Changing a minibinder against a Limnothrix nucleotidyltransferase domain-containing protein

Target sequence: MPTQPISGNTSPIAAPIPAALTPLLRTLKSQLQTLWGDRLVHLILFGSRARGDAQPNSDIDVAIVLKNFCDLGAELQLVGQPICNLCLQYDVVISPVFLDESFFLQNNGMLMRNIRKEGVVV

Starting binder: MDDDEDEEYEYEQYIFEQLIKRFKEEMRAILKELKEGGNDPEYIELFIVYQAYYQLLIEEYNRKFQ

Here is the predicted structure of the unmutated complex.
């Protein structure tokens, strides 16, 4: 039986990133770390790519969990062009969702529960 | 007795999921135009605007459905 890695951190799931997505997601993570530093709590792959049931042209659903997220416009001014460029470079659609850390930890809406249940921390 | 409420909830959820799907397809179409048209700054801005609307749609979806 395969076993999940035990990391001892608070992330939802410490599962392997799908191999085909590794170059893209590592590059995205590095760019987000440059933009936000310690404000970036998690980059989480979710949806069909995390579940393993994606079609070849499925979107890449990611959750960007930030400390003190409150101003979507400000964050998109920082990250919008980099994400667009990665989409063009890798010929994919990246569909980001921004989440405040406290909101993500406390909220029990269906999407938050799905991300915690099925998400893969990048 | 409240079967109508369950059907309305499921129908609303289905509609939101169809809207989410349509919005992702719109972002894909913008990216196709950028790929064919050589990084037109107006289409880059449009992509960013669509990301903002996508976020609002996702927030409402998460709020409405358990």
């Amino acid at each position: 039986m395969p076993t999940q890695p035990i990391s001892g951190n608070t992330s939802p799931i410490a599962a392997p990133i799908p191999a085909a997505l590794t170059p893209l997601l590592r590059t995205l993570k590095s760019q987000l770390q440059t933009l936000w530093g310690d404000r970036l709590v998690h980059l989480i792959l979710f949806g069909s790519r995390a579940r393993g049931d994606a079609q070849p042209n499925s979107d890449i659903d990611v959750a960007i969990v930030l400390k003190n997220f409150c101003d979507l416009g400000a964050e998109l001014q920082l990250v919008g062009q980099p994400i667009c460029n990665l989409c063009l470079q890798y010929d994919v659609v990246i569909s980001p969702v921004f989440l405040d850390e406290s909101f993500f930890l406390q909220n029990n809406g269906m999407l938050m529960r799905n991300i915690r249940k099925e998400g893969v921390v990048v | 007795m409240d079967d109508d409420e369950d059907e309305e909830y499921e129908y609303e959820q289905y509609i939101f999921e169809q809207l989410i799907k349509r919005f992702k397809e719109e972002m894909r179409a913008i990216l196709k135009e950028l790929k064919e048209g050589g990084n037109d700054p107006e289409y880059i801005e449009l992509f960013i605007v669509y990301q903002a609307y996508y976020q609002l749609l996702i927030e409402e979806y998460n709020r409405k459905f358990q």

Every structure here, and every gain or loss in binding, is a computational estimate rather than a measurement.

1. If Q13L+K24L+L31R+N62D is engineered into the starting binder, the target is predicted to find it a far looser partner. L24 cannot keep lysine's salt bridge to target D61, and L13 leaves target M110. R31 pairs with target D91 but brings charge to a hydrophobic patch. D62 still hydrogen-bonds to the backbone of the target's M110–M112 stretch, but loses target N107. The starting binder remains the baseline.

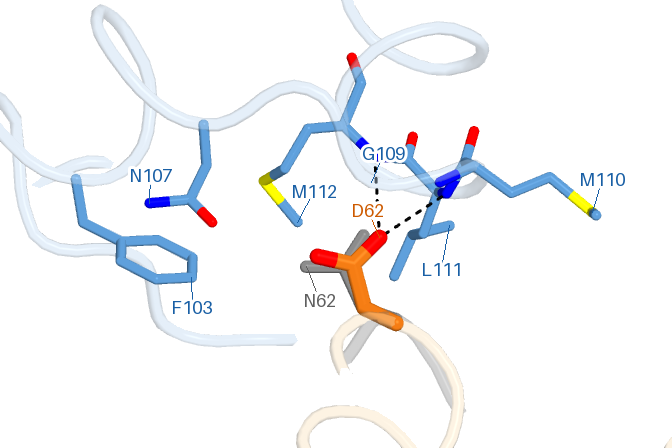
N62D beside target N107 and G109–M112, with the old side chain gray, the new one orange and target residues blue. Throughout, dashed lines are the polar contacts of just the one model drawn; some don't hold up in repeat predictions, and the text doesn't count them.

2. Mutant R28I+N39M+I58M+N62H; predicted binding greatly diminished. On helix 1, I28 lacks arginine's bonds to target N57 and D59. On helix 2, M58 leaves target V97, and H62 merely rests against target L111, without asparagine's hydrogen bonds. M39's added contact with target L88 seems poor compensation.

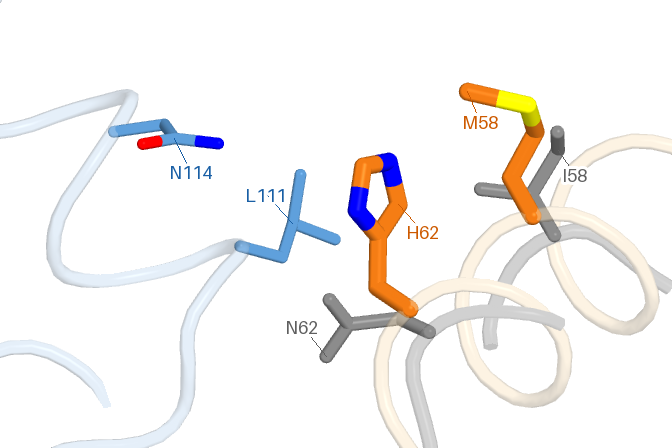
N62H and I58M with target L111 and N114, the old binder overlaid on the new pose.

3. The thing to know about L34Q+I44R+I48L+I58V is that it sharply weakens the modelled interaction. R44 gains hydrogen bonds to target Q81 and N85, and L48 touches more of that helix. However, Q34 sets a polar amide against target L88, and the shorter V58 hardly reaches target V97. Poorer hydrophobic contact may outweigh the new bonds.

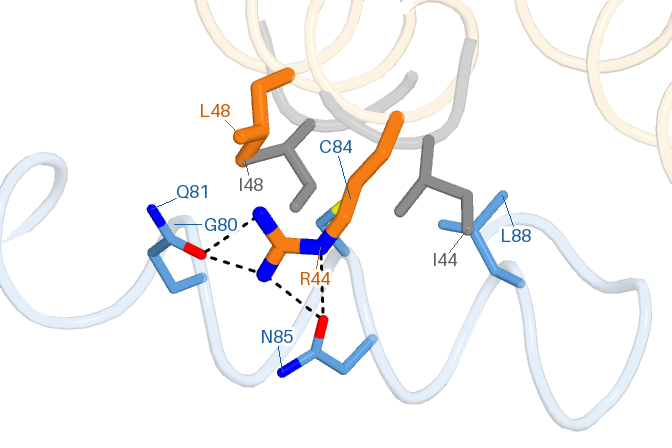
I44R and I48L near target G80, Q81, C84, N85 and L88, the old binder overlaid on the new pose.

4. With K24Q+L31I+Q55R built in, the target is expected to find a much looser partner. No reliable binding arrangement emerges, so only the old contacts offer clues. Q24 removes the charge that paired with target D61, and R55 adds one where glutamine lay against target L72 and F98.

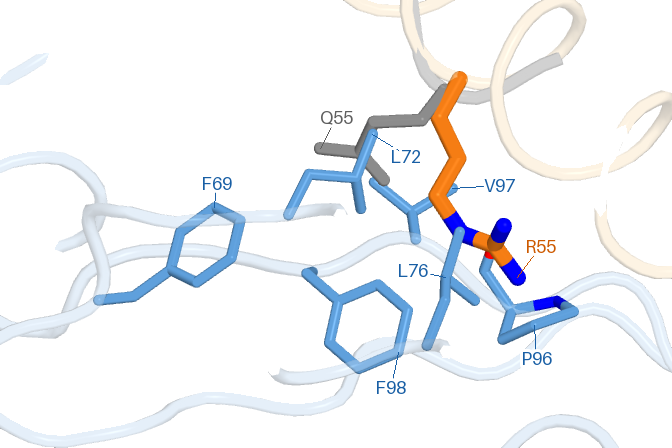
Q55R near target L72 and F98, the mutant overlaid on the baseline's pose.

5. Mutant L31F+N39H+F47N+Q66N; computed binding falls steeply. Again, the binder cannot be placed with confidence. In the baseline, L31 covers target C87, L88 and V93, and F47 covers target C84. Enlarging the first while making the second small and polar could spoil that fit.

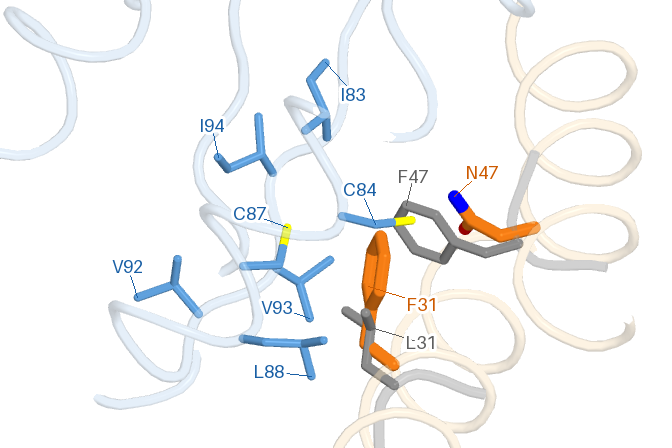
L31F and F47N near target C84, C87, L88 and V93.

6. The thing to know about R28L+A52I+N62H is that it greatly weakens predicted binding. I52 gains contact with target G73 and L76, but L28 keeps only target V93 and H62 only target L111. As in mutant 2, the hydrogen bonds of binder positions 28 and 62 vanish together, so their costs cannot be separated.

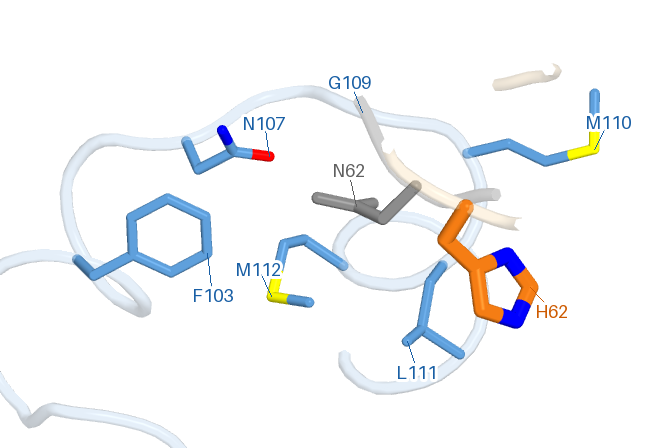
N62H beside target N107 and G109–M112.

7. If D6R+Q13K+Q51L+Y54H is engineered in, the target should, by prediction, find a tighter partner. L51 keeps target L76 and adds P96, nonpolar neighbors that suit leucine. H54 gives up tyrosine's contact with target V97 but hydrogen-bonds to the backbone of target P96. K13 still meets target M110, while R6 makes no lasting contact. Positions 51 and 54 plausibly help, though neither is isolated. This mutant becomes the baseline.

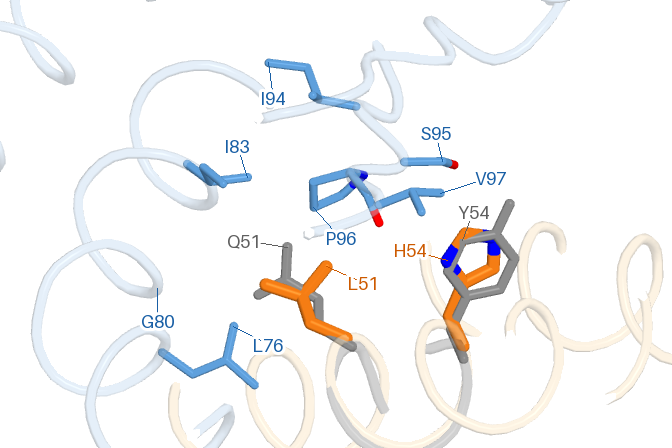
Q51L and Y54H near target L76, S95, P96 and V97.

8. Mutant K35R+Q55N+F65L; predicted binding diminished. R35 keeps the salt bridge to target D91, and L65 the backbone bond to target M110. The shorter N55 still bonds to the backbone of target F98 but no longer nestles against that residue, and binder H54 loses its bond to target P96. Glutamine's reach may matter here.

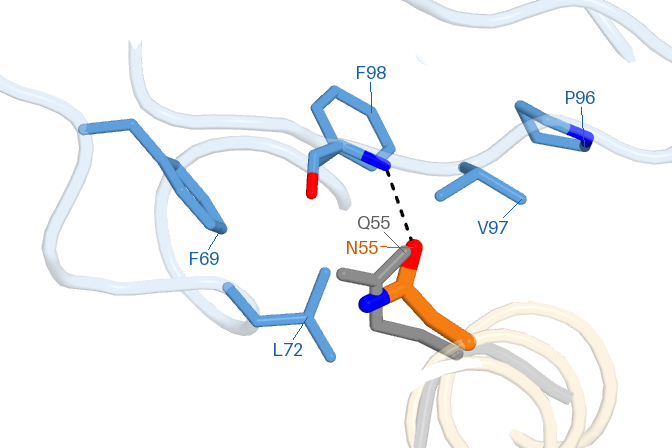
Q55N near target L72, P96 and F98.

9. The thing to know about R28K+F47I+F65R is that it weakens the computed interaction. K28 retains the positive charge but not arginine's bonds to target N57 and D59, so charge alone seems insufficient. The smaller I47 loses target I83. At the binder's tail, R65 and Q66 let go of target M110 and R113, respectively.

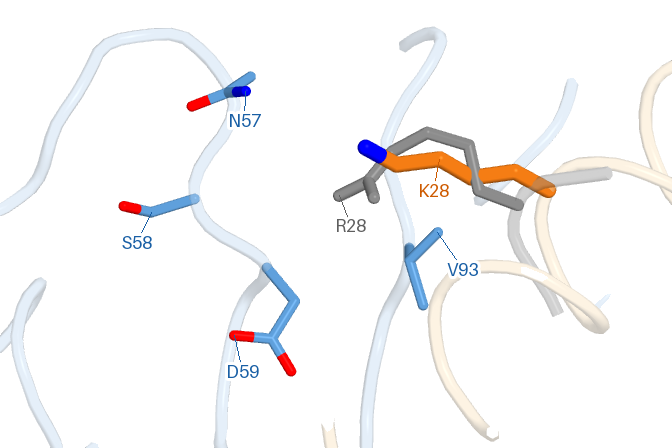
R28K near target N57, D59 and V93.

10. Put L31Q+K35R+H54S+F65M into the baseline, and the target is predicted to find a looser partner. Q31 hydrogen-bonds to the target backbone at C87 and V92 but abandons leucine's contacts with target L88 and V93. S54 is apparently too short to reach target S95 and P96. R35 and M65 preserve their predecessors' bonds, making them less likely culprits.

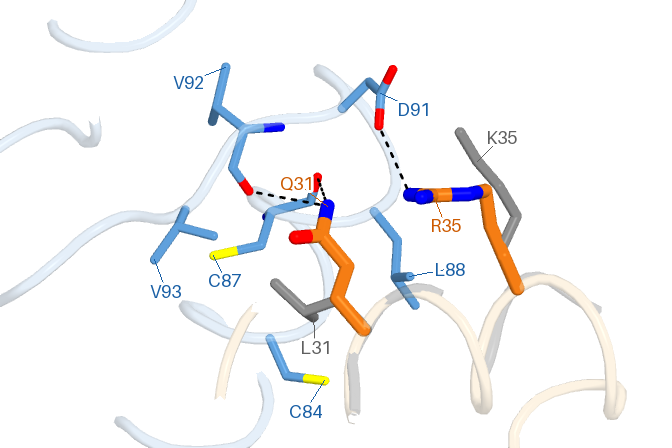
L31Q and K35R near target C87, L88, D91, V92 and V93.

11. Mutant F23I+L34I+A52G; predicted binding enhanced. I34 lies against target L88 as leucine did, keeping that contact hydrophobic. Position 23 stays clear of the target, and G52, like alanine, only grazes target L72 and L76. Binder I44 even loses target Q81, so the contacts do not explain the gain. This mutant is the new baseline.

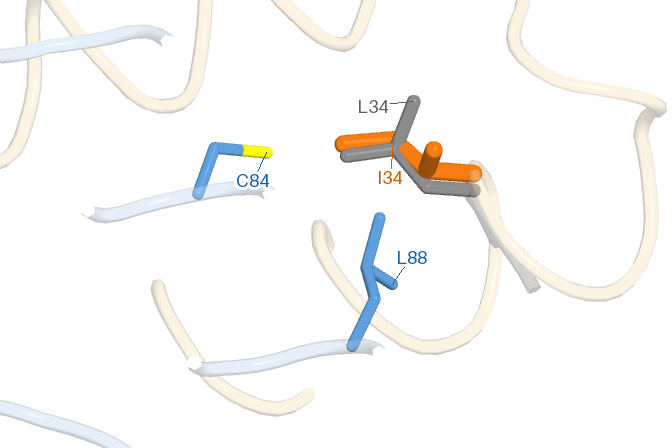
L34I beside target C84 and L88.

12. The thing to know about K13F+L56F+F65D is that it weakens predicted binding. F13 leaves target M110 and F56 leaves target L72, so larger hydrophobic side chains do not guarantee more contact. D65 still bonds to the backbone of target M110, but nearby, binder N62 loses target G109 and its backbone bond to target L111.

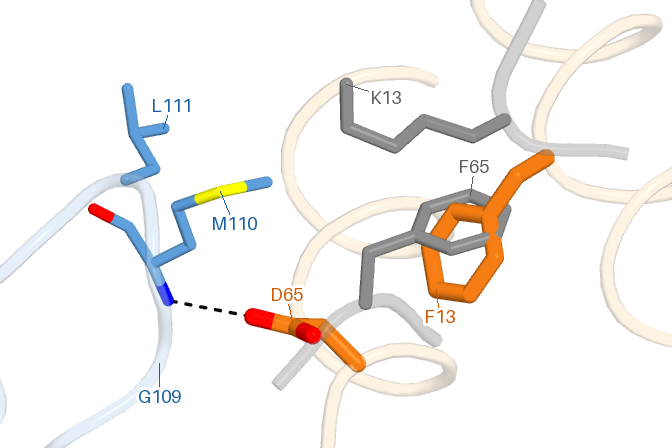
F65D and K13F near target G109, M110 and L111.

13. If N62K+F65A+Q66V is introduced, the target is expected to find a looser partner. K62 lies against target F103 and M112 without asparagine's hydrogen bonds. A65 and V66 lose the bonds to target M110 and R113. Those bonds use the binder's backbone, suggesting that side chains here help position the tail.

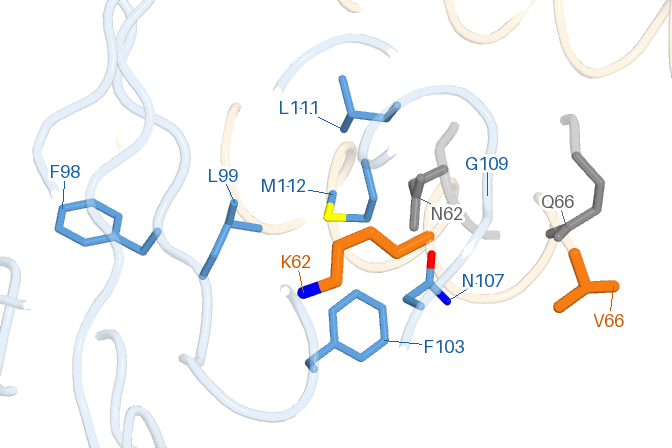
N62K and Q66V near target F103, N107, L111 and M112.

14. Mutant K24L+L31E+Q55V+Q66E; modelled binding greatly diminished. L24 forfeits salt bridges to target D59 and D61, while E31 sets a negative charge near target D91, a likely repulsion. V55 touches more nonpolar surface but cannot hydrogen-bond to the backbone of target F98. E66 loses target R113.

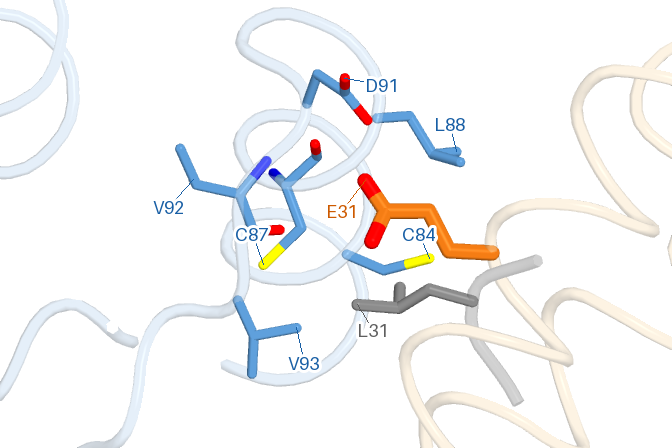
L31E near target L88, D91 and V92.

15. The thing to know about K24N+L31F+L51H+F65I is that it sharply weakens the predicted interaction. N24 replaces salt bridges with neutral hydrogen bonds to target D59 and S95. The bulkier F31 trades target L88 for C84, and H51 brings a polar ring against target L76 and P96. I65 keeps the bond to target M110. Lost charge pairing and altered packing may both contribute.

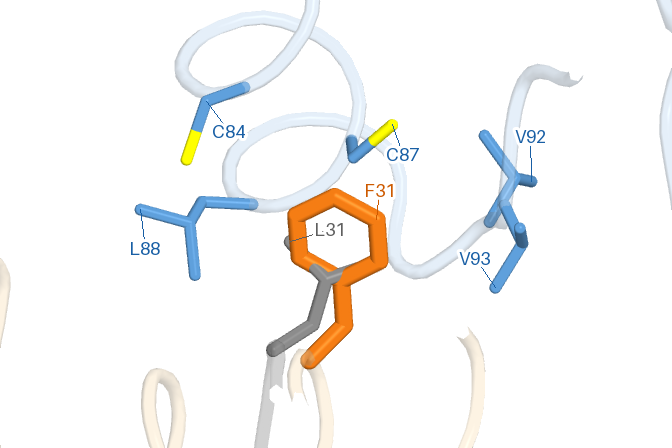
L31F near target C84, C87, L88 and V93.

16. With M27F+R28W+L51V engineered in, the target is predicted to find a looser partner. F27 adds target S95, and V51 keeps target L76 and P96. W28 gains target V92 and a hydrogen bond to target D59, but loses arginine's positive charge and its bond to target N57. That may cost more than the aromatic rings supply, though the contacts leave the cause uncertain.

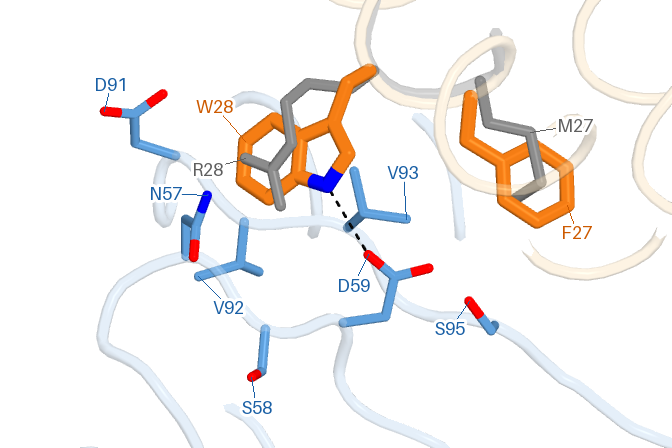
R28W and M27F near target N57, D59, V92, V93 and S95.

The best design overall is mutant 11, which carries D6R+Q13K+F23I+L34I+Q51L+A52G+Y54H. Its interface is modelled with confidence, and it is predicted to bind better than the starting binder.

Final binder: MDDDEREEYEYEKYIFEQLIKRIKEEMRAILKEIKEGGNDPEYIELFIVYLGYHQLLIEEYNRKFQ

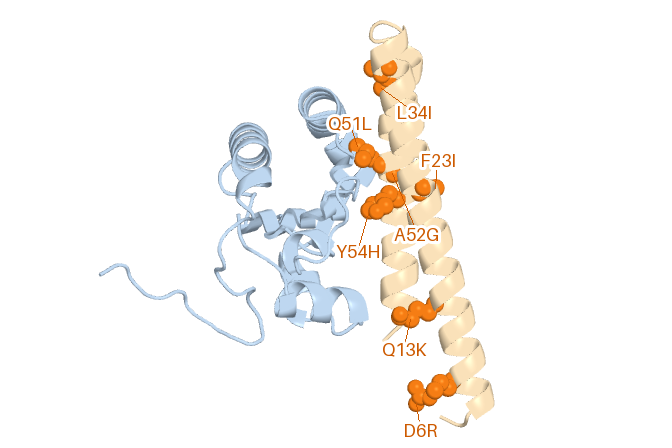
The final complex, with the target pale blue, the binder pale orange and the changed side chains as orange spheres.

What does this target want? Because changes always come in groups, each preference is an inference. The predictions favor a hydrophobic center: binder L31 against target C87, L88 and V93, I34 against target L88, F47 against target I83 and C84, L51 against target L76 and P96, and I58 against target V97 and L111. Alongside it they favor positive side chains, with binder K24 pairing with target D59 and D61, R28 reaching target N57, and K35 pairing with target D91.

They also favor polar side chains that fit the target's exposed backbone: binder H54 at target P96, Q55 at target F98, and N62 at target L111 and M112, with a further bond to target N107. Binder F65 and Q66 secure the tail to target M110 and R113.

The predictions disfavor polar, charged or aromatic replacements for binder L31, neutralizing K24, replacing R28 or N62, and shortening positions 54, 55 or 58. New contacts elsewhere do not appear to repay the loss of these interactions.